# Designing a minibinder against TsaE

Our target is the tRNA threonylcarbamoyladenosine biosynthesis protein TsaE from an Armatimonadota bacterium.

Target sequence: MKDASRLFVYTSSPEETEELGRQLAEGLQPGTVIALTGELGSGKTTLTKGIARGLQVSDLIHSPTFTLIHEHMGRIPLYHFDLFRLGTPQEIEDLDCDRYFYGSGITVIEWAEKIPDLLPPDHLEVHISCEDSVRRFEIEATGEKSRESLARFRSAMGDMSDSMRHGETISDE

Starting binder: SSKELRKALAKIRAVLKKMRAQGPNPSEEAVEQFRSYLREFIAIASAGEMDEEKHKIIVELQKLLHANGISMIIVPN

Co-folded model of the target and the binder:
Amino acid sequence: MKDASRLFVYTSSPEETEELGRQLAEGLQPGTVIALTGELGSGKTTLTKGIARGLQVSDLIHSPTFTLIHEHMGRIPLYHFDLFRLGTPQEIEDLDCDRYFYGSGITVIEWAEKIPDLLPPDHLEVHISCEDSVRRFEIEATGEKSRESLARFRSAMGDMSDSMRHGETISDE
Amino acid sequence: SSKELRKALAKIRAVLKKMRAQGPNPSEEAVEQFRSYLREFIAIASAGEMDEEKHKIIVELQKLLHANGISMIIVPN
């Protein structure tokens, strides 16, 4: 465990979860796939809203209900999958996943546990769990590109002492 | 160990109380002490495997920091 291939991030509000997504997005490279898992209401769509903001997407982000996939314009295209309603193998074939997963946009997949065998070998996996008002984000890189993205995120966030100074700076402005 | 992590949490709780008593601009000494204790906590939490007892203690810290206007905790593992 000398090289951190995994981070645990803890948030206490939707605003913090959205900021996590924004910060994560700043390290992402074109073609990155982010697989989100976790229970209903855990914060997957909130995290996706944050990622979208970090990609400068101006569209409103909400779950793609019956269409399963939304495409958004940003500084890198964002492909937002919501597989909650995915039910049959024919629906899986109809998704044309390779077009998105191996393309040059950023793909965010809610309910990614529905398609474990279709995920590219190199992706960011994010498992979200809840305790009280706190959300835990277990972020794991599964390949070289995803490890680089995770390292960029870790470097950009710094330590908690920067967060304390940031709060005081905000109150002065 | 869980005992070590709880001791580190107690130190953080104490220094945050001291900082609140100093008002909106706590002394540089108190801020540095807080940073030091927080680094100690993260180092202990990052050592070894993440288990449910560690998770619960980290959640307690996250709640404490949020109540004091600090955003999110990141624990490498």
């Amino acid at each position: 465990m000398k090289d951190a291939s995994r981070l645990f991030v803890y948030t206490s509000s939707p605003e913090e979860t959205e900021e996590l997504g924004r910060q994560l997005a700043e390290g992402l490279q074109p073609g990155t796939v982010i697989a989100l898992t976790g229970e209903l209401g855990s914060g997957k769509t909130t995290l996706t809203k944050g990622i979208a903001r970090g990609l400068q997407v101006s569209d409103l982000i909400h779950s793609p209900t019956f269409t399963l996939i939304h495409e958004h314009m940003g500084r890198i295209p964002l492909y937002h999958f919501d597989l909650f309603r995915l039910g049959t193998p024919q629906e899986i074939e109809d998704l044309d996943c390779d077009r998105y997963f191996y393309g040059s946009g950023i793909t965010v997949i809610e309910w990614a546990e529905k398609i474990p065998d279709l995920l590219p070998p190199d992706h960011l996996e994010v498992h979200i769990s809840c305790e009280d008002s706190v959300r835990r984000f277990e972020i794991e890189a599964t390949g070289e590109k995803s490890r680089e993205s995770l390292a960029r995120f870790r470097s950009a966030m710094g330590d908690m002492s920067d967060s304390m100074r940031h709060g005081e700076t905000i109150s002065d402005e | 160990s869980s005992k070590e992590l709880r001791k580190a949490l107690a130190k953080i709780r104490a220094v945050l109380k001291k900082m609140r008593a100093q008002g909106p601009n706590p002394s540089e000494e108190a801020v540095e002490q807080f940073r030091s204790y927080l680094r100690e906590f993260i180092a202990i939490a990052s050592a070894g495997e993440m288990d449910e007892e560690k998770h619960k203690i980290i959640v307690e810290l996250q709640k404490l920091l949020h109540a004091n206007g600090i955003s999110m905790i990141i624990v490498p593992n």

Every structure and every shift in binding we discuss is computed, and none is confirmed by measurement.

## Helices 2 and 3 and the adjoining loop

We begin with two changes to the binder, p.Arg35Lys in helix 2 and p.Lys56Arg in helix 3. Arg35 only grazes target Ser161, as Lys56 does target Glu131. If both were made, the prediction is that binding would improve, so this variant becomes our parent sequence.

Lys35 brushes target Met164, Arg165 and His166, while Arg56 has no lasting partner. The binder also shifts: its Gln62 now hydrogen-bonds to the backbone of target Tyr10, and its Met72 backbone to target Glu16. That repositioning may be the benefit, though we cannot credit either change alone.

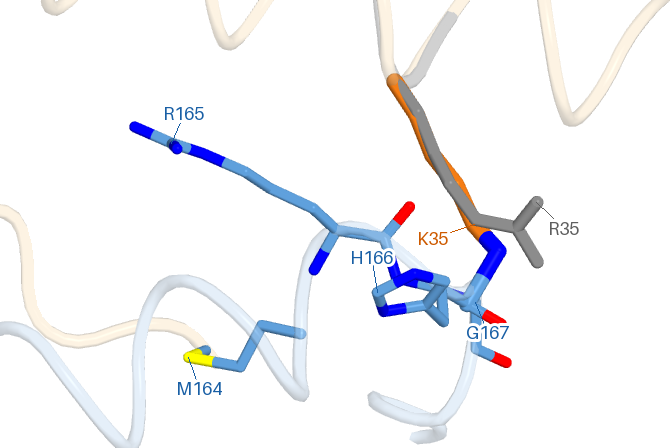
The p.Arg35Lys change, with the old binder laid onto the new pose, the old side chain gray, the new one orange, and target Met164 through Gly167 blue. The close-ups each come from a single predicted structure, whose polar contacts are dashed; the text counts only contacts that most of the models share.

Now take p.Gln62Val in helix 3. Besides making that hydrogen bond, the glutamine rests against target Thr11, Ser12 and Val134. The predicted effect is weaker binding. Valine meets target Tyr10 and Val134, but its side chain cannot hydrogen-bond, and as the pose moves, the binder's loop loses its bonds to target Glu16. In this parent sequence, the new packing apparently does not repay those losses.

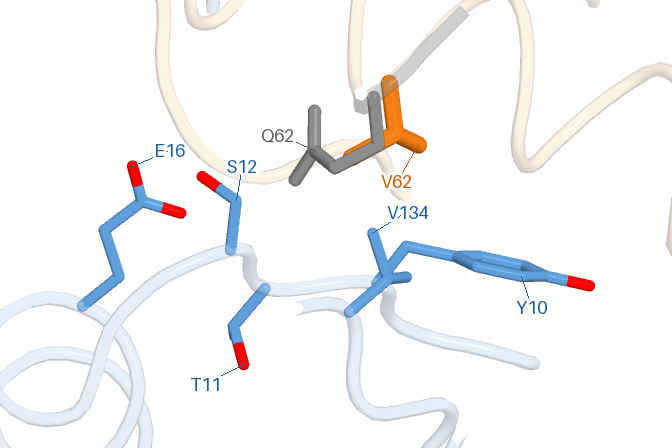
The p.Gln62Val change beside target Tyr10, Ser12, Glu16 and Val134.

In the loop itself, p.Met72Thr replaces a side chain lying against target Met164. In that event, affinity is expected to decrease. Threonine meets target Ser163 instead, and neighboring binder Ile73 comes away from target Glu19 and Leu20. A short, polar residue may seat this loop less well.

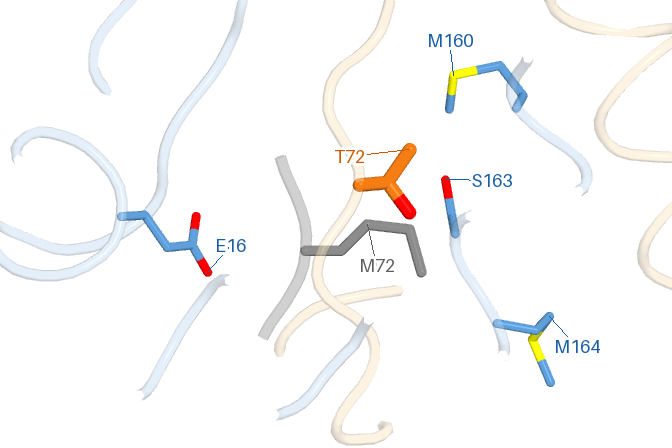
The p.Met72Thr change with target Glu16, Ser163 and Met164.

What about p.Gln62His, again replacing the glutamine that bonds to target Tyr10 and touches Val134? This variant is predicted to bind worse. Histidine keeps the hydrogen bond but loses Val134, while binder Val59 and His66 leave target Tyr10 and Ser12, respectively. So the bond alone is insufficient, and the ring may disturb how the helix lies.

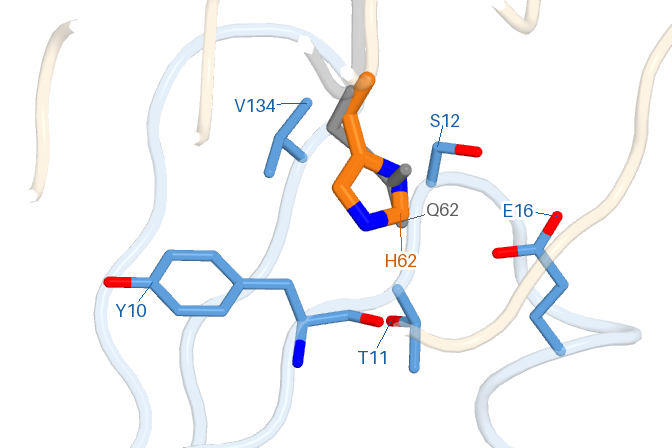
The p.Gln62His change among target Tyr10, Thr11, Ser12 and Val134.

Next door, p.Lys63Arg alters a lysine that forms a salt bridge with target Asp132. With arginine in place, modelled binding falls. It bridges to both target Glu131 and Asp132, yet the pose moves and binder Met72 loses target Met164. Perhaps the added charge pairing comes at the cost of fit elsewhere.

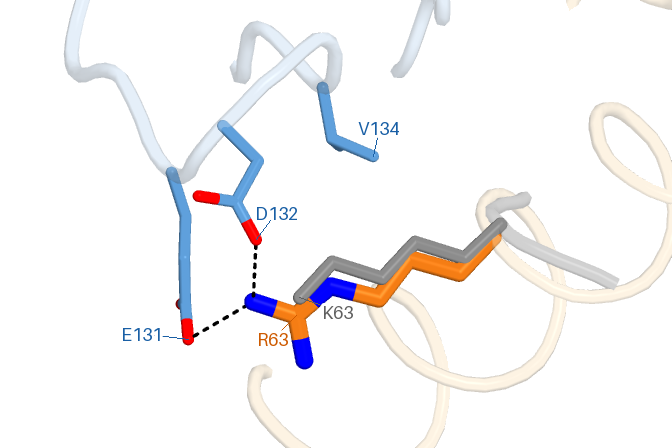
The p.Lys63Arg change near target Glu131, Asp132 and Val134.

## Helix 2 and the loop against the target's helices

Consider p.Lys35Arg, p.Ile58Phe and p.Ile73Lys together. Lys35 skims the target around Met164, Ile58 leans on target Tyr10, and Ile73 nestles among target Thr11, Glu16, Glu19, Leu20 and Met157. If these changes were made, predicted binding would be severely compromised. No reliable bound structure emerges, so we have no new contacts to inspect. Putting a charge beside Leu20 and Met157 is a plausible problem, but the other changes may contribute.

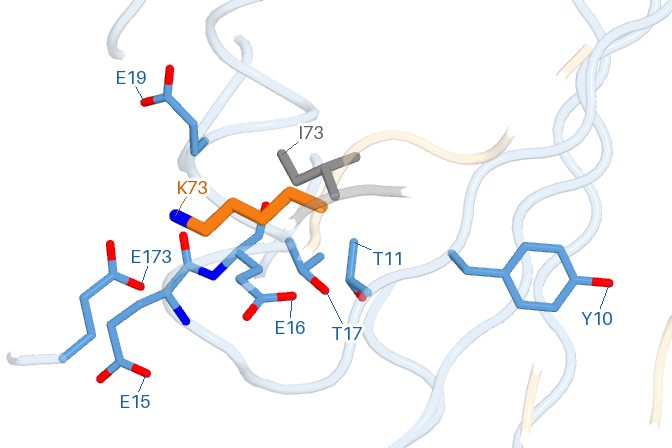
The p.Ile73Lys change, laid onto the parent's pose, near target Thr11, Glu16 and Glu19.

On its own, p.Lys35Val removes the lysine that lightly touches target Met164, Arg165 and His166. The expected effect is that binding gets weaker. Valine settles against target Ser161, the binder moves, and its His55 and Gln62 lose their hydrogen bonds to target Tyr10. Even a peripheral residue, it seems, can influence the center of the interface.

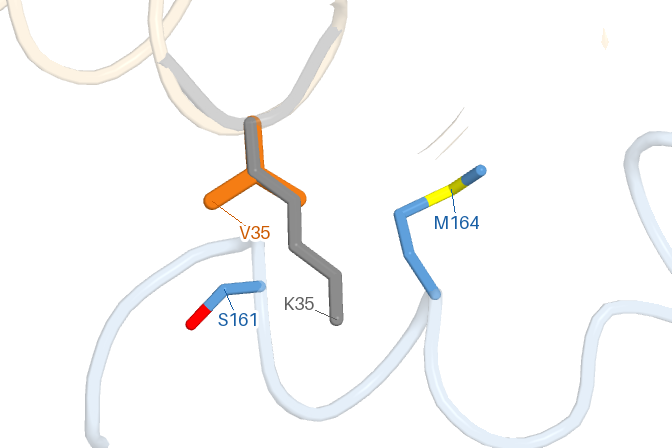
The p.Lys35Val change by target Ser161 and Met164, with the old binder laid onto the new pose.

We now pair p.Lys35Trp, at that same lightly engaged lysine, with p.Arg39Asp, where the arginine has no consistent partner in the parent sequence. With this pair, computed affinity decreases sharply. The binder cannot be placed with confidence, so contacts cannot tell us whether added bulk, reversed charge or both are responsible.

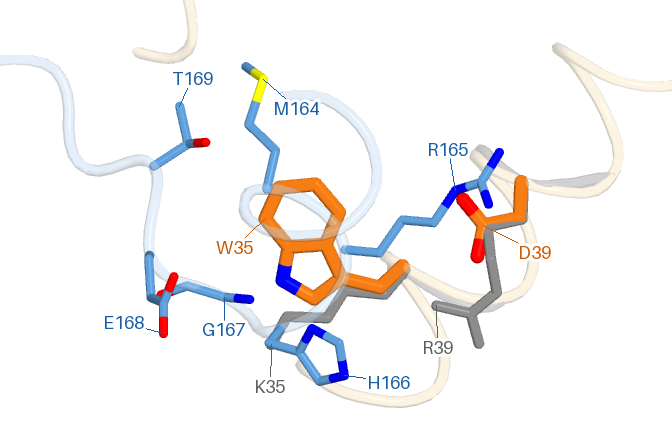
The p.Lys35Trp and p.Arg39Asp changes, laid onto the parent's pose, beside target Met164 through Thr169.

Another variant combines p.Arg39Ile, p.Ser71Ala and p.Met72Tyr. Arg39 is unengaged, Ser71 and the Met72 backbone hydrogen-bond to target Glu16, and Met72 also touches target Met164. This variant is predicted to bind far worse, and its position is uncertain. Alanine removes a bonding hydroxyl and tyrosine puts a rigid ring where a flexible chain sits, so either might unsettle the loop.

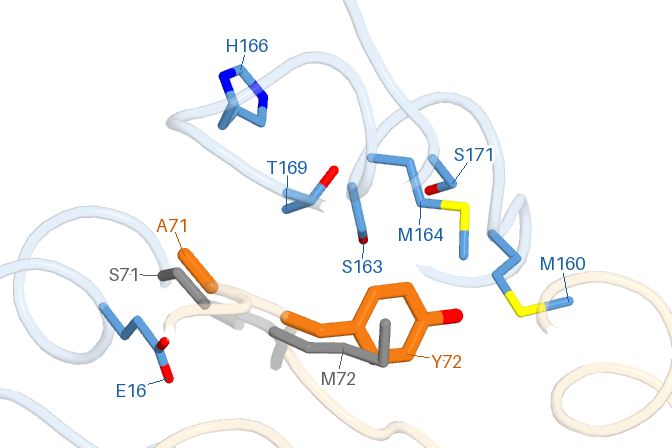
The p.Met72Tyr and p.Ser71Ala changes with target Glu16, Ser163 and Met164.

## Helix 3 around target Ser12 and Asp132

Here we have p.Ser46Tyr, p.His66Tyr and p.Ser71Glu. Ser46 just reaches target Lys2, His66 rests on target Ser12, and Ser71 bonds to target Glu16. With these in place, predicted binding falls steeply, leaving no dependable pose. Repulsion between the new glutamate and Glu16 is a reasonable guess, although the tyrosines could also crowd the surface.

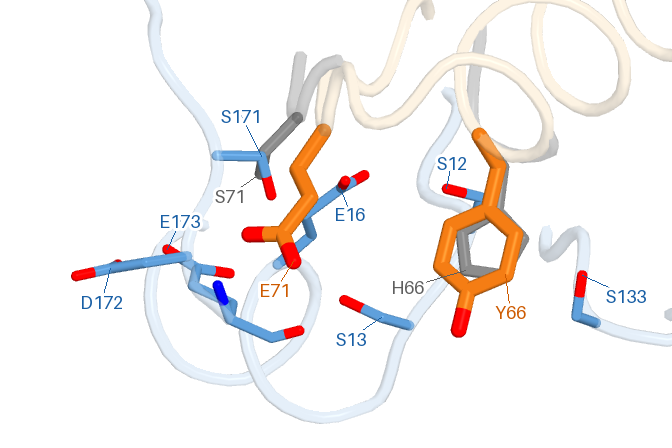
The p.Ser71Glu and p.His66Tyr changes, laid onto the parent's pose, near target Ser12, Ser13 and Glu16.

Next come p.Ile58Met, p.His66Trp and p.Val75Leu. Ile58 and His66 contact target Tyr10 and Ser12, respectively, while Val75, in the binder's strand, sits against target Leu7, Val9 and Met157. If all three were made, we would expect binding to be badly compromised. The modelled complex is too uncertain to interpret. Each replacement reaches farther than the original, so crowding is possible.

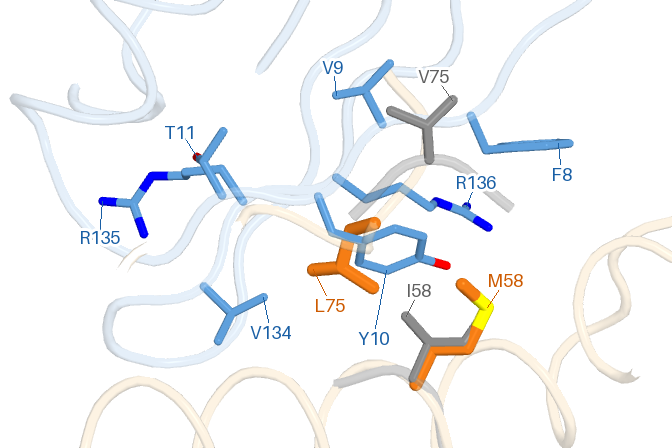
The p.Val75Leu and p.Ile58Met changes, laid onto the parent's pose, with target Phe8, Val9, Tyr10 and Val134.

We revisit p.Lys63Arg, now with p.Ser71Tyr, altering the partners of target Asp132 and Glu16. The predicted effect is much weaker binding, with no credible placement. Because the arginine alone costs less, the tyrosine probably adds harm, by itself or in combination. Its ring may not fit where serine's small hydroxyl reaches Glu16.

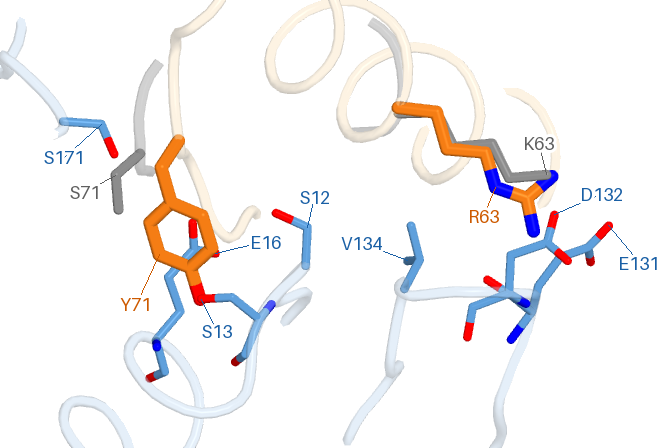
The p.Ser71Tyr and p.Lys63Arg changes, laid onto the parent's pose, near target Glu16, Glu131 and Asp132.

Suppose p.Lys63Phe replaces that lysine and its salt bridge to target Asp132. In that event, modelled affinity decreases. The ring lies against target Asp132 and Val134 but cannot pair charges, and binder His66 loses target Ser12. Taken with the arginine result, this suggests that both lysine's charge and its slender shape suit the site.

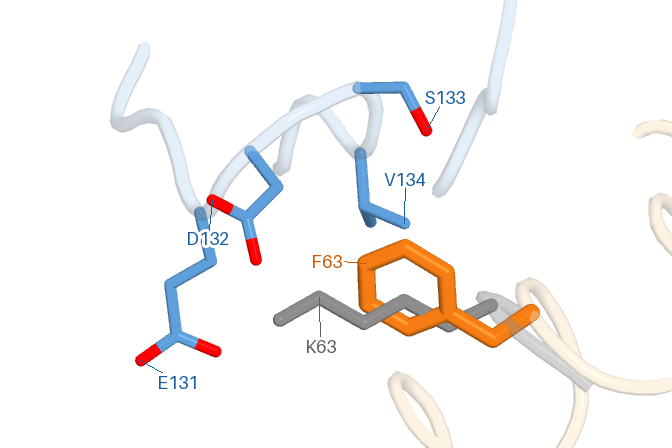
The p.Lys63Phe change beside target Glu131 through Val134.

## The binder's strand

Toward the binder's C terminus, we try p.Ile70Val, p.Ile73Tyr and p.Val75Ile. Ile70 grazes target Thr169, Ile73 occupies the patch around target Leu20 and Met157, and Val75 meets target Leu7, Val9 and Met157. This variant is predicted to bind far worse and yields no trustworthy structure. The larger residues at 73 and 75 may overfill their spaces, though nothing isolates either.

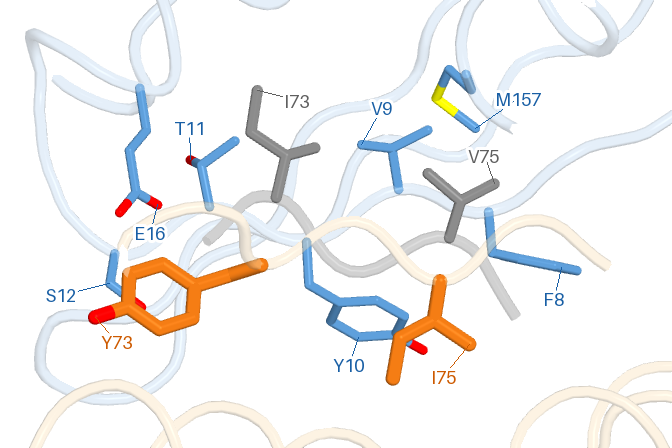
The p.Ile73Tyr and p.Val75Ile changes with target Val9, Thr11, Glu16 and Met157.

One step along, p.Pro76Ile replaces a proline resting on target Phe8 and Tyr10. With isoleucine in place, predicted binding rises greatly, and this becomes the parent sequence.

Ile76 still touches Tyr10 and now makes a backbone-to-backbone hydrogen bond with Phe8. Remember that proline has no amide hydrogen to donate. Replacing it probably lets the binder pair more fully with the target's strand, and a beta-branched residue suits that extended shape. Binder Asn77 also gains a hydrogen bond to target Arg154, and binder Gln62 one to target Ser12, although binder His66 loosens from that serine.

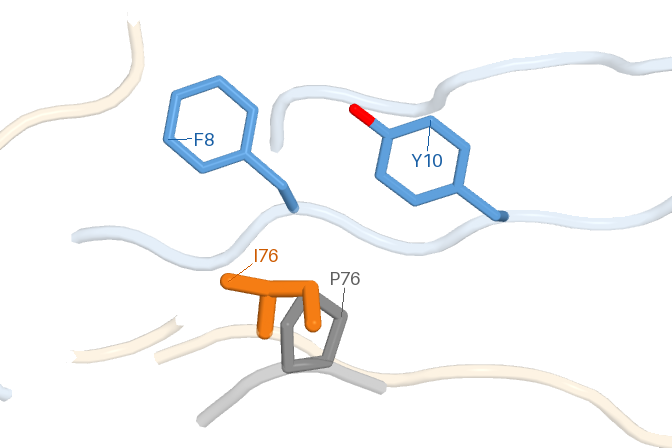
The p.Pro76Ile change against target Phe8 and Tyr10.

## The loops and helices around the paired strands

On this parent sequence we make p.Met19Thr, p.Met50Leu and p.Asn68Asp. Met19 in helix 1 and Asn68 in helix 3 have no persistent target contacts, while Met50, in a loop, lies on target Phe8. If these were adopted, computed binding would be compromised, so we leave them behind.

Leu50 keeps the Phe8 contact, and the other two stay unengaged. Binder Glu52 and His55 gain polar contacts with target Arg136, but His55 stops packing against target Tyr10 and binder Asn77 leaves target Leu7. This mixed picture does not clearly explain the result.

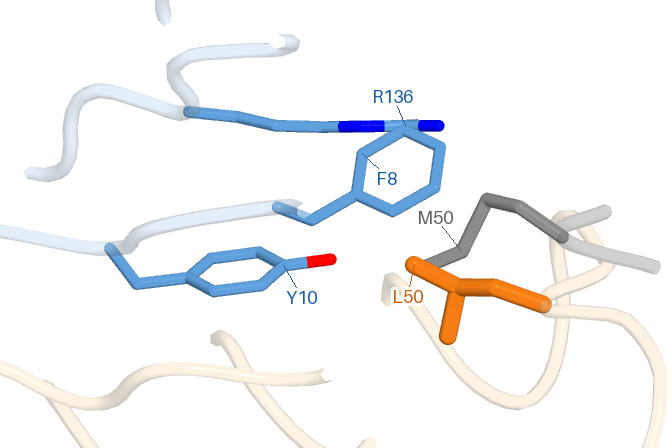
The p.Met50Leu change with target Phe8, Tyr10 and Arg136.

Now for p.Met72Leu, where the methionine at this stage only brushes target Tyr10 and Glu16. The expected effect is neither stronger nor weaker binding, and the parent sequence keeps methionine. Leucine touches target Met164 and bonds through its backbone to Glu16. It may preserve the nonpolar reach that threonine lacks.

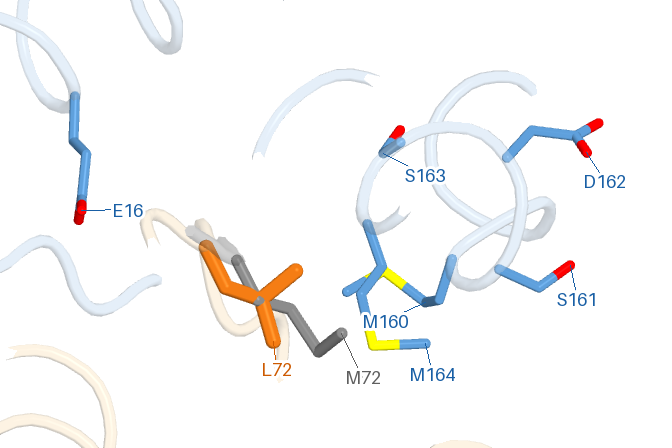
The p.Met72Leu change near target Glu16, Met160 and Met164.

Then we combine p.Arg39Ala, p.Gln62Val and p.His66Lys. Arg39 has no stable partner, and His66 scarcely reaches target Ser12. Gln62 hydrogen-bonds to target Ser12 and the Tyr10 backbone while touching Tyr10, Thr11 and Val134. With this combination, affinity is predicted to increase, and we keep all three.

Ala39 meets target Arg165, Val62 fits against target Tyr10, Ser12 and Val134, and Lys66 lies along Ser12 and hydrogen-bonds to its backbone. Recall that the valine alone fares worse in an earlier parent sequence. Lys66 may supply the polar anchor that Gln62 gives up, or the better-paired strand may make valine tolerable, but we cannot separate these contributions.

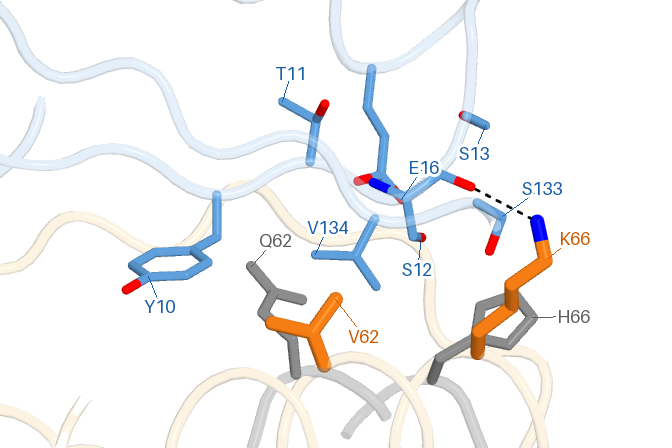
The p.Gln62Val and p.His66Lys changes with target Tyr10, Ser12, Glu16 and Val134.

## The whole interface

That variant is our best design, predicted to bind far better than the start. It carries p.Arg35Lys, p.Arg39Ala, p.Lys56Arg, p.Gln62Val, p.His66Lys and p.Pro76Ile.

Final binder: SSKELRKALAKIRAVLKKMRAQGPNPSEEAVEQFKSYLAEFIAIASAGEMDEEKHRIIVELVKLLKANGISMIIVIN

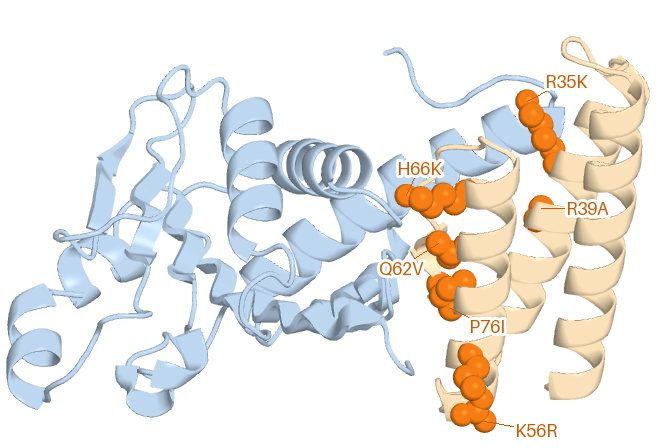
The final complex, with the target pale blue, the binder pale orange, and side chains that differ from the start as orange spheres.

So what does this target want? Most clearly, the predictions favor a binder strand whose backbone pairs with target Tyr10 and Phe8, here through Ile74 and Ile76, with a strand-friendly residue instead of proline at 76. Alongside it, they favor modest aliphatic side chains, with binder Ile73 against target Leu20 and Met157, and binder Val75 against target Val9 and Met157. The loop does best with a small hydrogen-bonding residue at 71 for target Glu16, and methionine or leucine at 72 for target Met164.

Along helix 3, the favored binder covers target Tyr10 and Val134 with His55, Ile58, Val59 and Val62, and offers lysines at 63 and 66 to target Asp132 and the Ser12 backbone. Valine at 62 is supported only with its accompanying changes, and without them glutamine does better. At binder position 35, near target Met164, lysine is preferred to valine.

The predictions discourage arginine or phenylalanine at 63, histidine at 62 and threonine at 72. They also warn against charge or aromatic bulk at 71 and 73, although that warning rests on variants carrying several changes at once.